Client: A tryptophan sits just ahead of the paired cysteines in my target, a TlpA family protein disulfide reductase from Porticoccus sp. The target sequence is: MTKIASLFFGCSVLLLSACADREPTYPLLGGGEIRFSELQGKVVFINYWAEWCKPCRTEMPELNEVQKTLGDKVRVLAVNFDGIQGDQLAQQAKAMGIEFSILTEDPRSQFGVMPSGALPETLVIDQRGRFQKVLLGPQTVSGLEQVVTSLADDMDYPSGPGPNQ

My starting binder is this nanobody: EVQLVESGGGLVQAGGSLRLFCAASGFTFSSYVMAWLRQAPGKRREWVALITPYGKTYYADSVKDRFTISRDNAKNTVSLQMNSLKPEDTAIYFCARLTYEGPDLWGQGTQVTVSS

This is the structural model for those sequences.
Amino acid sequence: MTKIASLFFGCSVLLLSACADREPTYPLLGGGEIRFSELQGKVVFINYWAEWCKPCRTEMPELNEVQKTLGDKVRVLAVNFDGIQGDQLAQQAKAMGIEFSILTEDPRSQFGVMPSGALPETLVIDQRGRFQKVLLGPQTVSGLEQVVTSLADDMDYPSGPGPNQ
Amino acid sequence: EVQLVESGGGLVQAGGSLRLFCAASGFTFSSYVMAWLRQAPGKRREWVALITPYGKTYYADSVKDRFTISRDNAKNTVSLQMNSLKPEDTAIYFCARLTYEGPDLWGQGTQVTVSS
Repeated sequence: MTKIASLFFGCSVLLLSACADREPTYPLLGGGEIRFSELQGKVVFINYWAEWCKPCRTEMPELNEVQKTLGDKVRVLAVNFDGIQGDQLAQQAKAMGIEFSILTEDPRSQFGVMPSGALPETLVIDQRGRFQKVLLGPQTVSGLEQVVTSLADDMDYPSGPGPNQ
Repeated sequence: EVQLVESGGGLVQAGGSLRLFCAASGFTFSSYVMAWLRQAPGKRREWVALITPYGKTYYADSVKDRFTISRDNAKNTVSLQMNSLKPEDTAIYFCARLTYEGPDLWGQGTQVTVSS
């Protein structure tokens, strides 16, 4: 037990130093970046939107509320489907009413998920960083709360092998 | 009046290349997401590649790094360069205009046949 604990402690130190070189990072609009390993412990919703997507507009208040009220359990991230950058991205995101974090690079390939061809599209990443499912169409607070609750129940009763995406 | 017309299909040996073209008319082409889809015999129609008005591209995993979608807004065309073709790429290829609900306009398609 003590020798195993020492190995894990040493591995944690190496993890802080070494994993930064190999793990992808994703820039945020307005500065900073994230690594998905830093989000473990939270359910992550990756929401794809575009300015021409009318139902994307209708869900933004719901997603804002989810981030505000469940922020200890969830992280909501926006990705622009058109791939716009800079001031244009900032202007469109403001016009859409997005109040949560916006990635400037698309993390989809890290999870091996193809676009559905429809928007809005929301990827669900569980608390262990595993891709779970795609939600199509506008989401609601109650719908996303139910997703969070169901994934918390699964953590109490693990349902399968570790991440393999 | 509003139409998409595909061309460039044909018979090609495995490992070969082919370039598909799609000519659009009757709508503001530069404002739309454009796509290529394909349908193999007995299969459902599937996405191959997408290109947004801003030039962002998306590819199905099965064609990534082999196919390249591009658009020319001045000529109202979208094209698909297909390299390293496999027999599994045999299908009718459709050019499509997309909305957030999916395709709302497509042509009659062009046949691509890859012989082994």

Consultant: All structures and outcomes here are computed predictions, not measurements. Numbering runs sequentially along each chain, not by an antibody scheme, so that tryptophan is the target's Trp52. Each trial is compared with the baseline, the best design so far.

Client: In the binder's CDR3, Tyr100 lies against target Cys53, Lys54, Pro55 and Leu119, with a backbone-to-backbone hydrogen bond to Leu119. What does Tyr100→Pro do?

Consultant: The modelled interface deteriorates sharply, and no reliable pose emerges. Proline removes the aromatic ring, constrains the loop and has no backbone NH to donate, any of which could undo this contact.

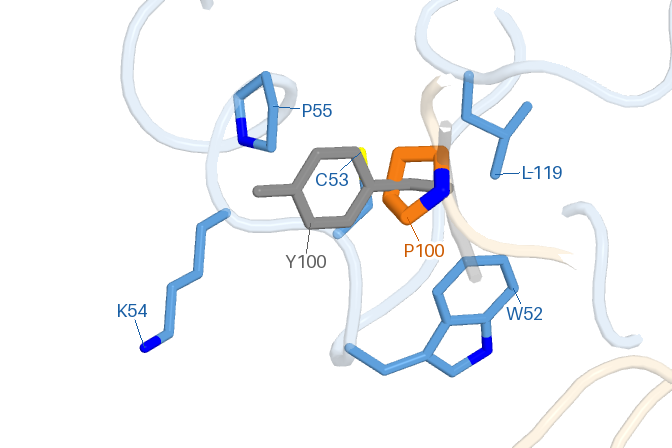
Tyr100→Pro near target Cys53, Lys54, Pro55 and Leu119, with the old side chain gray, the new one orange and target residues blue. Throughout, dashed lines are the polar contacts of just the one model drawn; the text goes by what most predictions agree on, which may be fewer bonds.

Client: Binder Val33, in CDR1, rests on target Trp52. How about Val33→Thr?

Consultant: The score is essentially level, so valine stays. Threonine only grazes target Trp52 and Phe81, but its similar size and branching probably let it fit the same space.

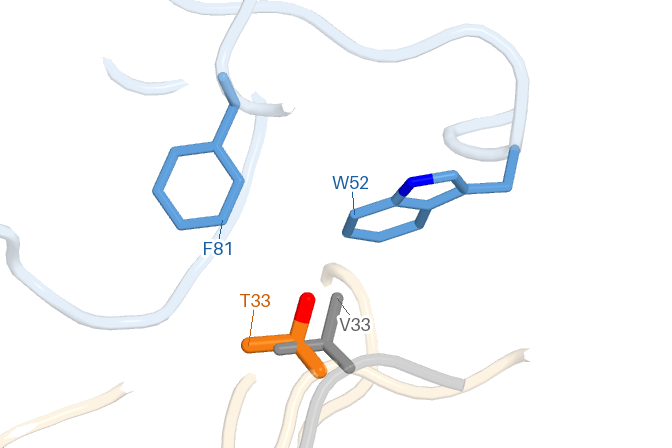
Val33→Thr beside target Trp52 and Phe81.

Client: Binder Tyr58, in CDR2, contacts target Phe81 and Pro115 and hydrogen-bonds to the Phe81 backbone. And Tyr58→Lys?

Consultant: A large predicted loss, with no dependable placement of the binder. A flexible, charged chain is presumably a poor replacement for a ring that both covers nonpolar surface and positions a hydroxyl.

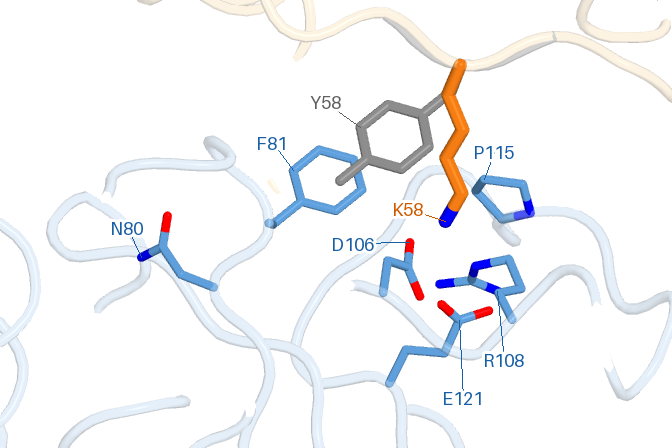
Tyr58→Lys laid onto the earlier design's pose, near target Phe81, Asp106, Arg108 and Pro115.

Client: Binder Leu50 in CDR2 brushes target Phe81 and Pro115, while Thr99 in CDR3 brushes target Trp52 and Gly117. What of Leu50→Met with Thr99→Ile?

Consultant: The pair is superior by the score and enters the baseline. Met50 settles against target Pro115 and Gly117, Ile99 remains peripheral, and binder Tyr54 loses a hydrogen bond to target Glu51. Methionine's flexible reach may suit that loop, though this trial cannot divide the credit.

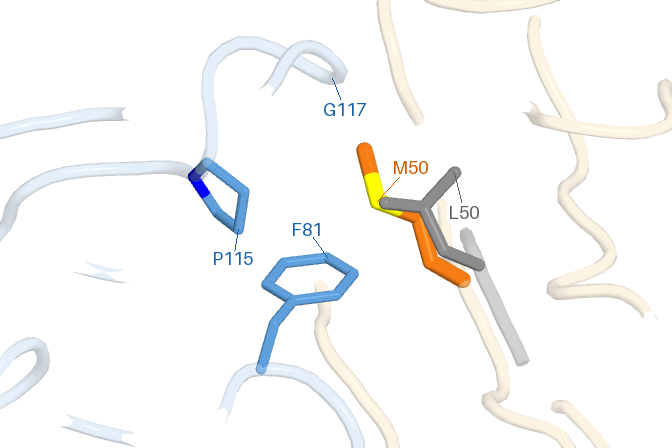
Leu50→Met with target Phe81, Pro115 and Gly117.

Client: In CDR2, binder Thr52 contacts target Phe81 and Asp82 and hydrogen-bonds to the Asp82 backbone. Binder Tyr59 skims target Met114. Suppose we combine Thr52→Asn and Tyr59→Met?

Consultant: That is far inferior by the score, and the pose becomes uncertain. Asparagine may be too large to reproduce threonine's close hydrogen bond, but either substitution could be responsible.

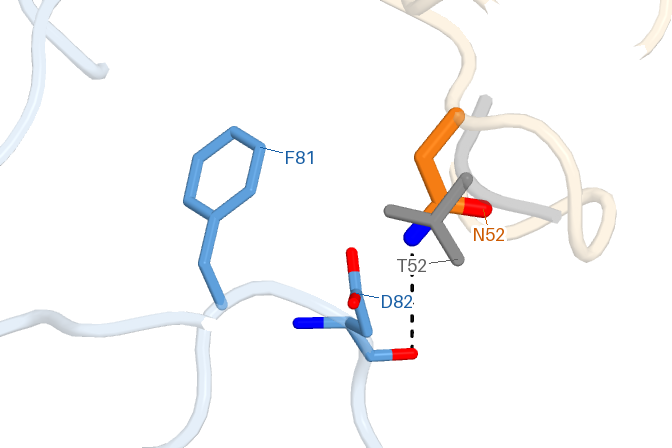
Thr52→Asn beside target Phe81 and Asp82.

Client: Binder Leu98, in CDR3, sits against target Gly117. What happens with Leu98→Gly?

Consultant: The modelled interface deteriorates greatly. Gly98 makes no consistent target contact. Binder Pro53 now meets target Trp52, and binder Thr52 trades its bond to the Asp82 backbone for another to that target residue. Removing leucine probably leaves a gap and loosens CDR3.

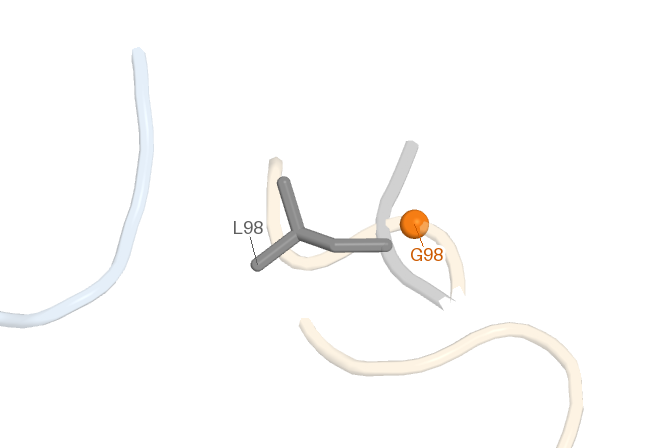
Leu98→Gly, with the old binder laid onto the new pose and no target residue close enough to draw.

Client: Take Tyr59→Ser alone, at the binder position that skims target Met114.

Consultant: It gives a predicted gain and is carried forward. Serine touches Met114 just as lightly, so the contacts do not explain the improvement.

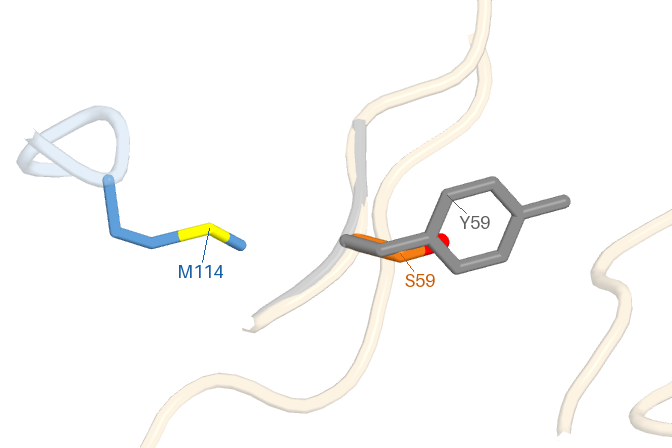
Tyr59→Ser near target Met114.

Client: In this baseline, binder Val33 contacts target Trp52 and Phe81, while binder Leu98 only brushes target Gly117. What about Val33→Tyr plus Leu98→Ser?

Consultant: The predicted loss is large, with no trustworthy pose. Tyrosine may crowd the two target rings, while serine gives up leucine's nonpolar bulk. Their separate effects are unknown.

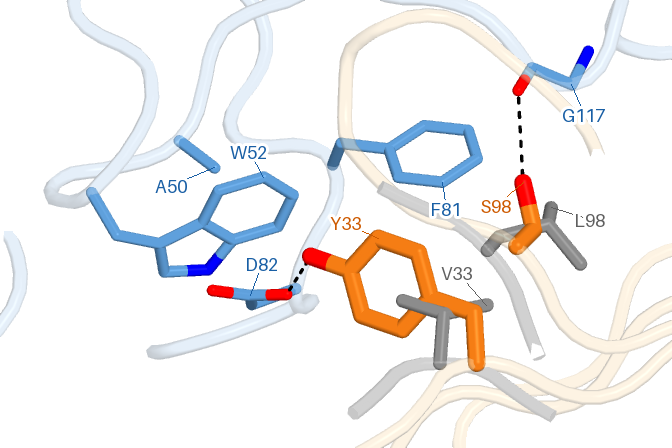
Val33→Tyr and Leu98→Ser near target Trp52, Phe81 and Gly117.

Client: And Val33→Pro, replacing the same binder valine against both rings?

Consultant: It is inferior by the score. Proline keeps target Trp52 but loses Phe81, and binder Tyr54 shifts its hydrogen bond from target Gln88 to Gln92. Since threonine was tolerated with light contacts, proline's shape or backbone restriction may matter more than the lost packing.

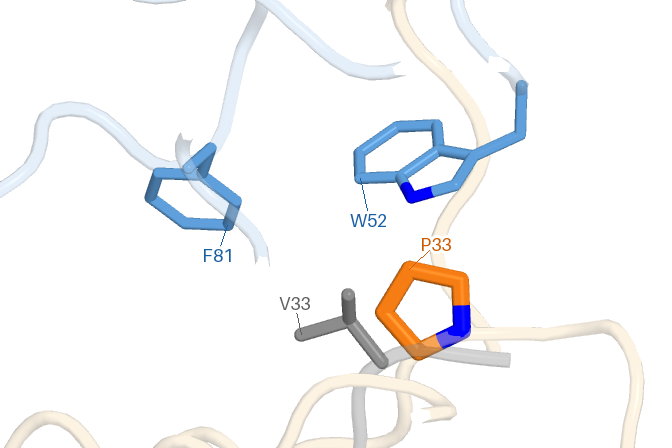
Val33→Pro beside target Trp52 and Phe81.

Client: Binder Pro53, in CDR2, makes only glancing contact with target Asp82. How does Pro53→Met fare?

Consultant: The modelled interface improves, and Met53 joins the baseline. It reaches target Trp52, whose broad ring suits a pliable nonpolar side chain. Binder Met50 and Tyr58 also gain contact with target Met114, and Tyr58 with target Arg108, suggesting that CDR2 as a whole seats better.

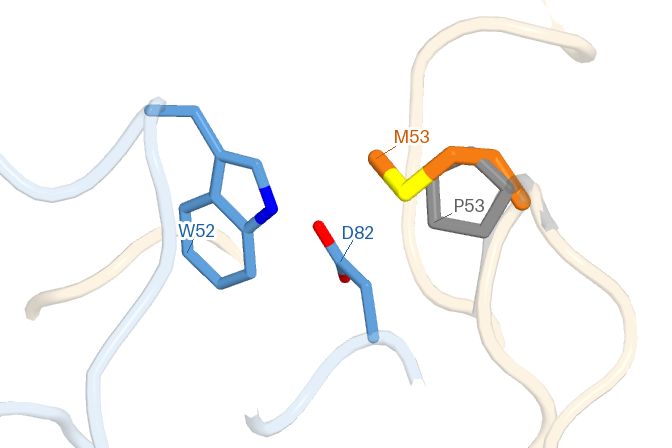
Pro53→Met with target Trp52 and Asp82.

Client: Binder Tyr54, in CDR2, lies on target Asp82 and Ile84 and hydrogen-bonds to Gln88. Binder Ile99 grazes target Trp52 and Gly117. What follows from Tyr54→Gln with Ile99→Ser?

Consultant: A predicted loss. Binder Gln54 keeps the Asp82 and Ile84 contacts but lacks the Gln88 bond, and Ser99 stays marginal. Binder Gly102 gains a backbone-to-backbone bond with target Gly117, while Leu98 loses its packing there. Tyrosine's ring and reach may be missed, though the serine could contribute.

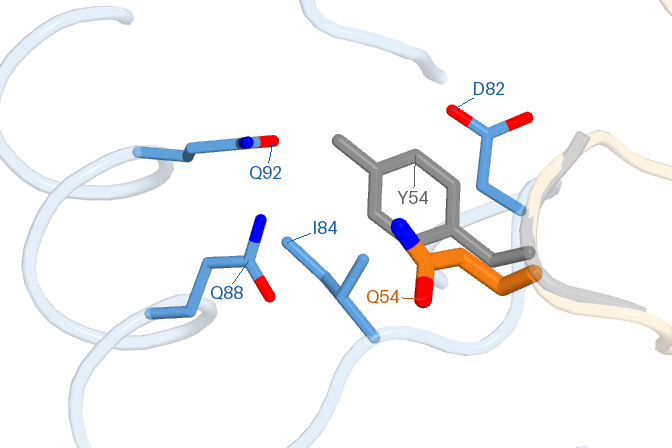
Tyr54→Gln among target Asp82, Ile84, Gln88 and Gln92.

Client: Binder Met53 rests on target Trp52. What if we make Met53→Trp?

Consultant: By the score it is greatly inferior. The new tryptophan hydrogen-bonds to target Asp82 instead of lying on Trp52, and binder Tyr58 loses target Arg108. The rigid double ring probably cannot fit where methionine bends into place.

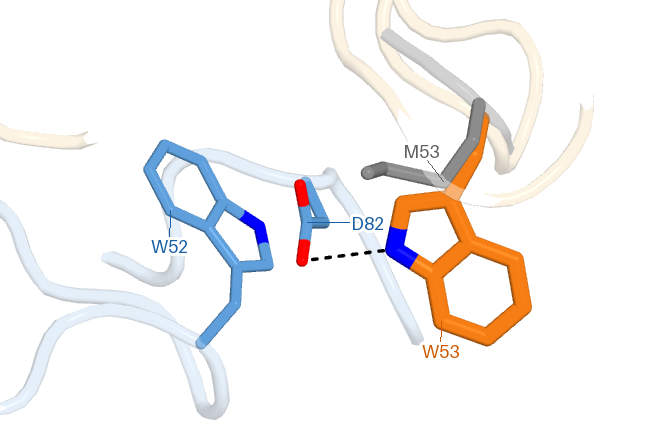
Met53→Trp near target Trp52 and Asp82.

Client: Binder Met50 contacts target Met114 and Pro115, and binder Ser59 brushes Met114. What do Met50→Leu and Ser59→Tyr do together?

Consultant: Restoring these starting residues brings a large predicted loss. Leu50 lies against target Phe81 instead, Tyr59 has no lasting contact, and binder Tyr58 loses Met114. A new hydrogen bond from binder Trp47 to the target's Pro115 backbone does not compensate. This suggests the area around Met114 matters, without isolating either substitution.

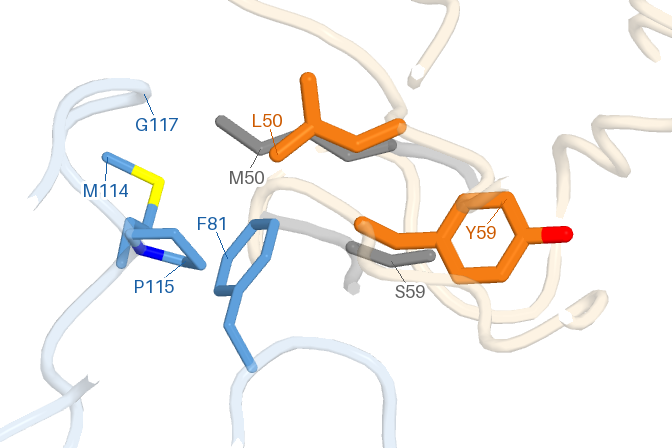
Met50→Leu and Ser59→Tyr with target Phe81, Met114, Pro115 and Gly117.

Client: Binder Ile99 grazes target Trp52 and Gly117. Binder Tyr100 now covers target Trp52, Cys53 and Pro55, keeping its backbone bond to Leu119. How about Ile99→Phe with Tyr100→Phe?

Consultant: The modelled interface deteriorates. Phe100 preserves those contacts and Phe99 presses against target Trp52, but binder Leu98 loses its packing against target Gly117. The added ring may displace CDR3, or the missing hydroxyl may matter.

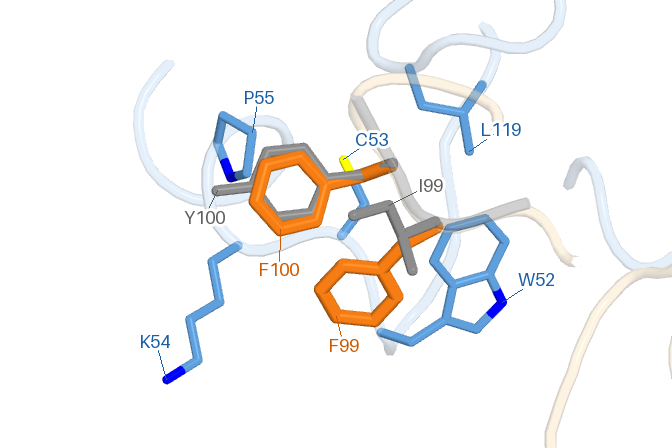
Ile99→Phe and Tyr100→Phe near target Trp52, Cys53, Pro55 and Leu119.

Client: Binder Thr52 still contacts target Phe81 and Asp82 and bonds to the Asp82 backbone. What about Thr52→Gln?

Consultant: A large predicted loss, without a credible pose. Glutamine can form hydrogen bonds, but its polar end probably extends too far for this close approach.

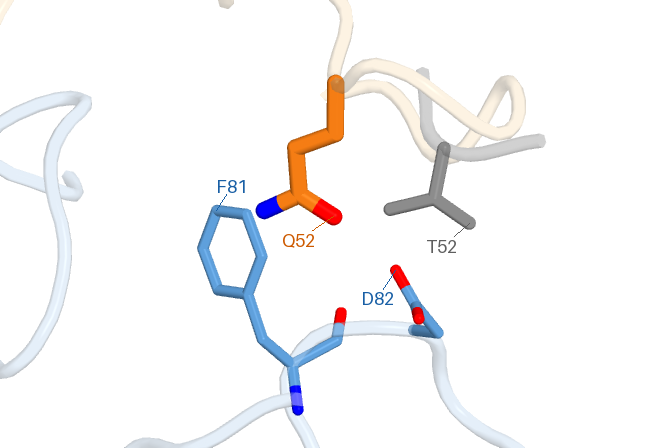
Thr52→Gln beside target Phe81 and Asp82.

Client: Consider Thr52→Ser at that same binder position, with Ile99→Ala where the binder grazes target Trp52 and Gly117.

Consultant: The score is about unchanged, and the baseline stands. Ser52 keeps its contact and backbone hydrogen bond with target Asp82, though it no longer packs against Phe81. Ala99 remains peripheral, and binder Met53 gains contact with Asp82. A short hydroxyl side chain seems sufficient at binder position 52, and isoleucine at 99 looks dispensable, unless the two effects cancel.

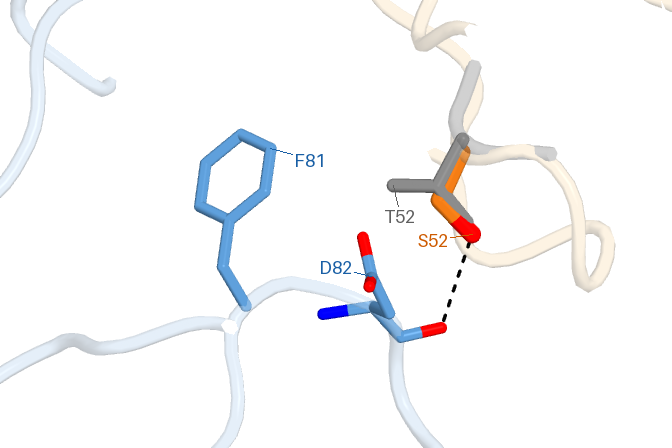
Thr52→Ser beside target Phe81 and Asp82.

Client: And Thr52→Phe, replacing the binder threonine that sits against target Phe81 and Asp82?

Consultant: It is far inferior by the score, and the binder finds no convincing position. Phenylalanine adds bulk and removes the hydroxyl. Along with the asparagine and glutamine variants, it suggests there is little spare room here.

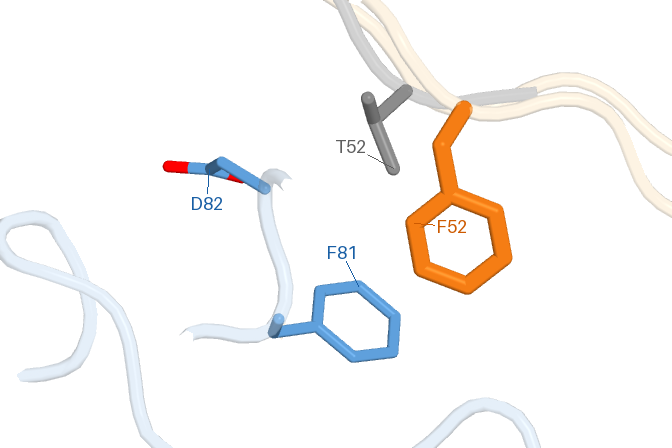
Thr52→Phe beside target Phe81 and Asp82.

Client: Which design comes out best overall?

Consultant: The one carrying Leu50→Met, Pro53→Met, Tyr59→Ser and Thr99→Ile. It is far superior to the start by the score, and its interface is predicted with confidence. Its sequence is: EVQLVESGGGLVQAGGSLRLFCAASGFTFSSYVMAWLRQAPGKRREWVAMITMYGKTYSADSVKDRFTISRDNAKNTVSLQMNSLKPEDTAIYFCARLIYEGPDLWGQGTQVTVSS

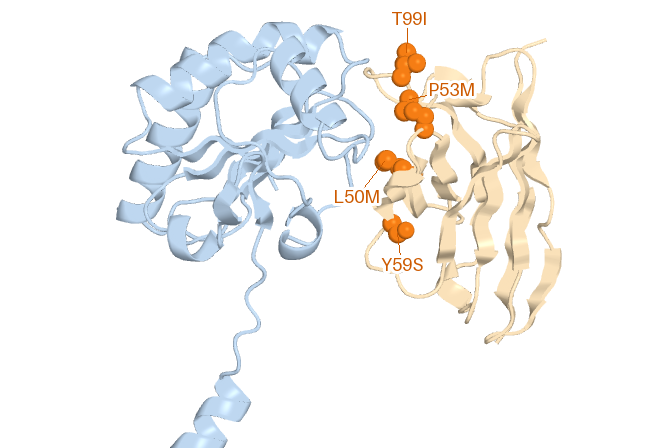
The whole final complex, with the target pale blue, the binder pale orange and side chains that differ from the start shown as orange spheres.

Client: What does this target want from a binder?

Consultant: The predictions favor nonpolar cover around target Trp52 and Phe81, held by well-placed hydrogen bonds. On the binder, that means a small branched residue at 33, flexible methionine at 53, and threonine or probably serine at 52 to meet the target's Asp82 backbone. They favor tyrosine at 58 for the target's Phe81 backbone, at 54 for target Ile84 and Gln88, and at 100 to cover target Trp52, Cys53 and Pro55 while its backbone pairs with Leu119.

Along the target loop from Met114 to Gly117, the preferred model uses binder Met50, Leu98 and framework Trp47, with serine favored over tyrosine at 59. Binder Lys56 forms a salt bridge with target Asp106, although neither it nor Trp47 is varied in these trials.

The predictions argue against larger side chains at binder position 52, tryptophan at 53, lysine at 58, glycine at 98 and proline at 33 or 100. They favor side chains that fit while leaving neighboring contacts intact, since a new hydrogen bond or ring contact can still come with a predicted loss.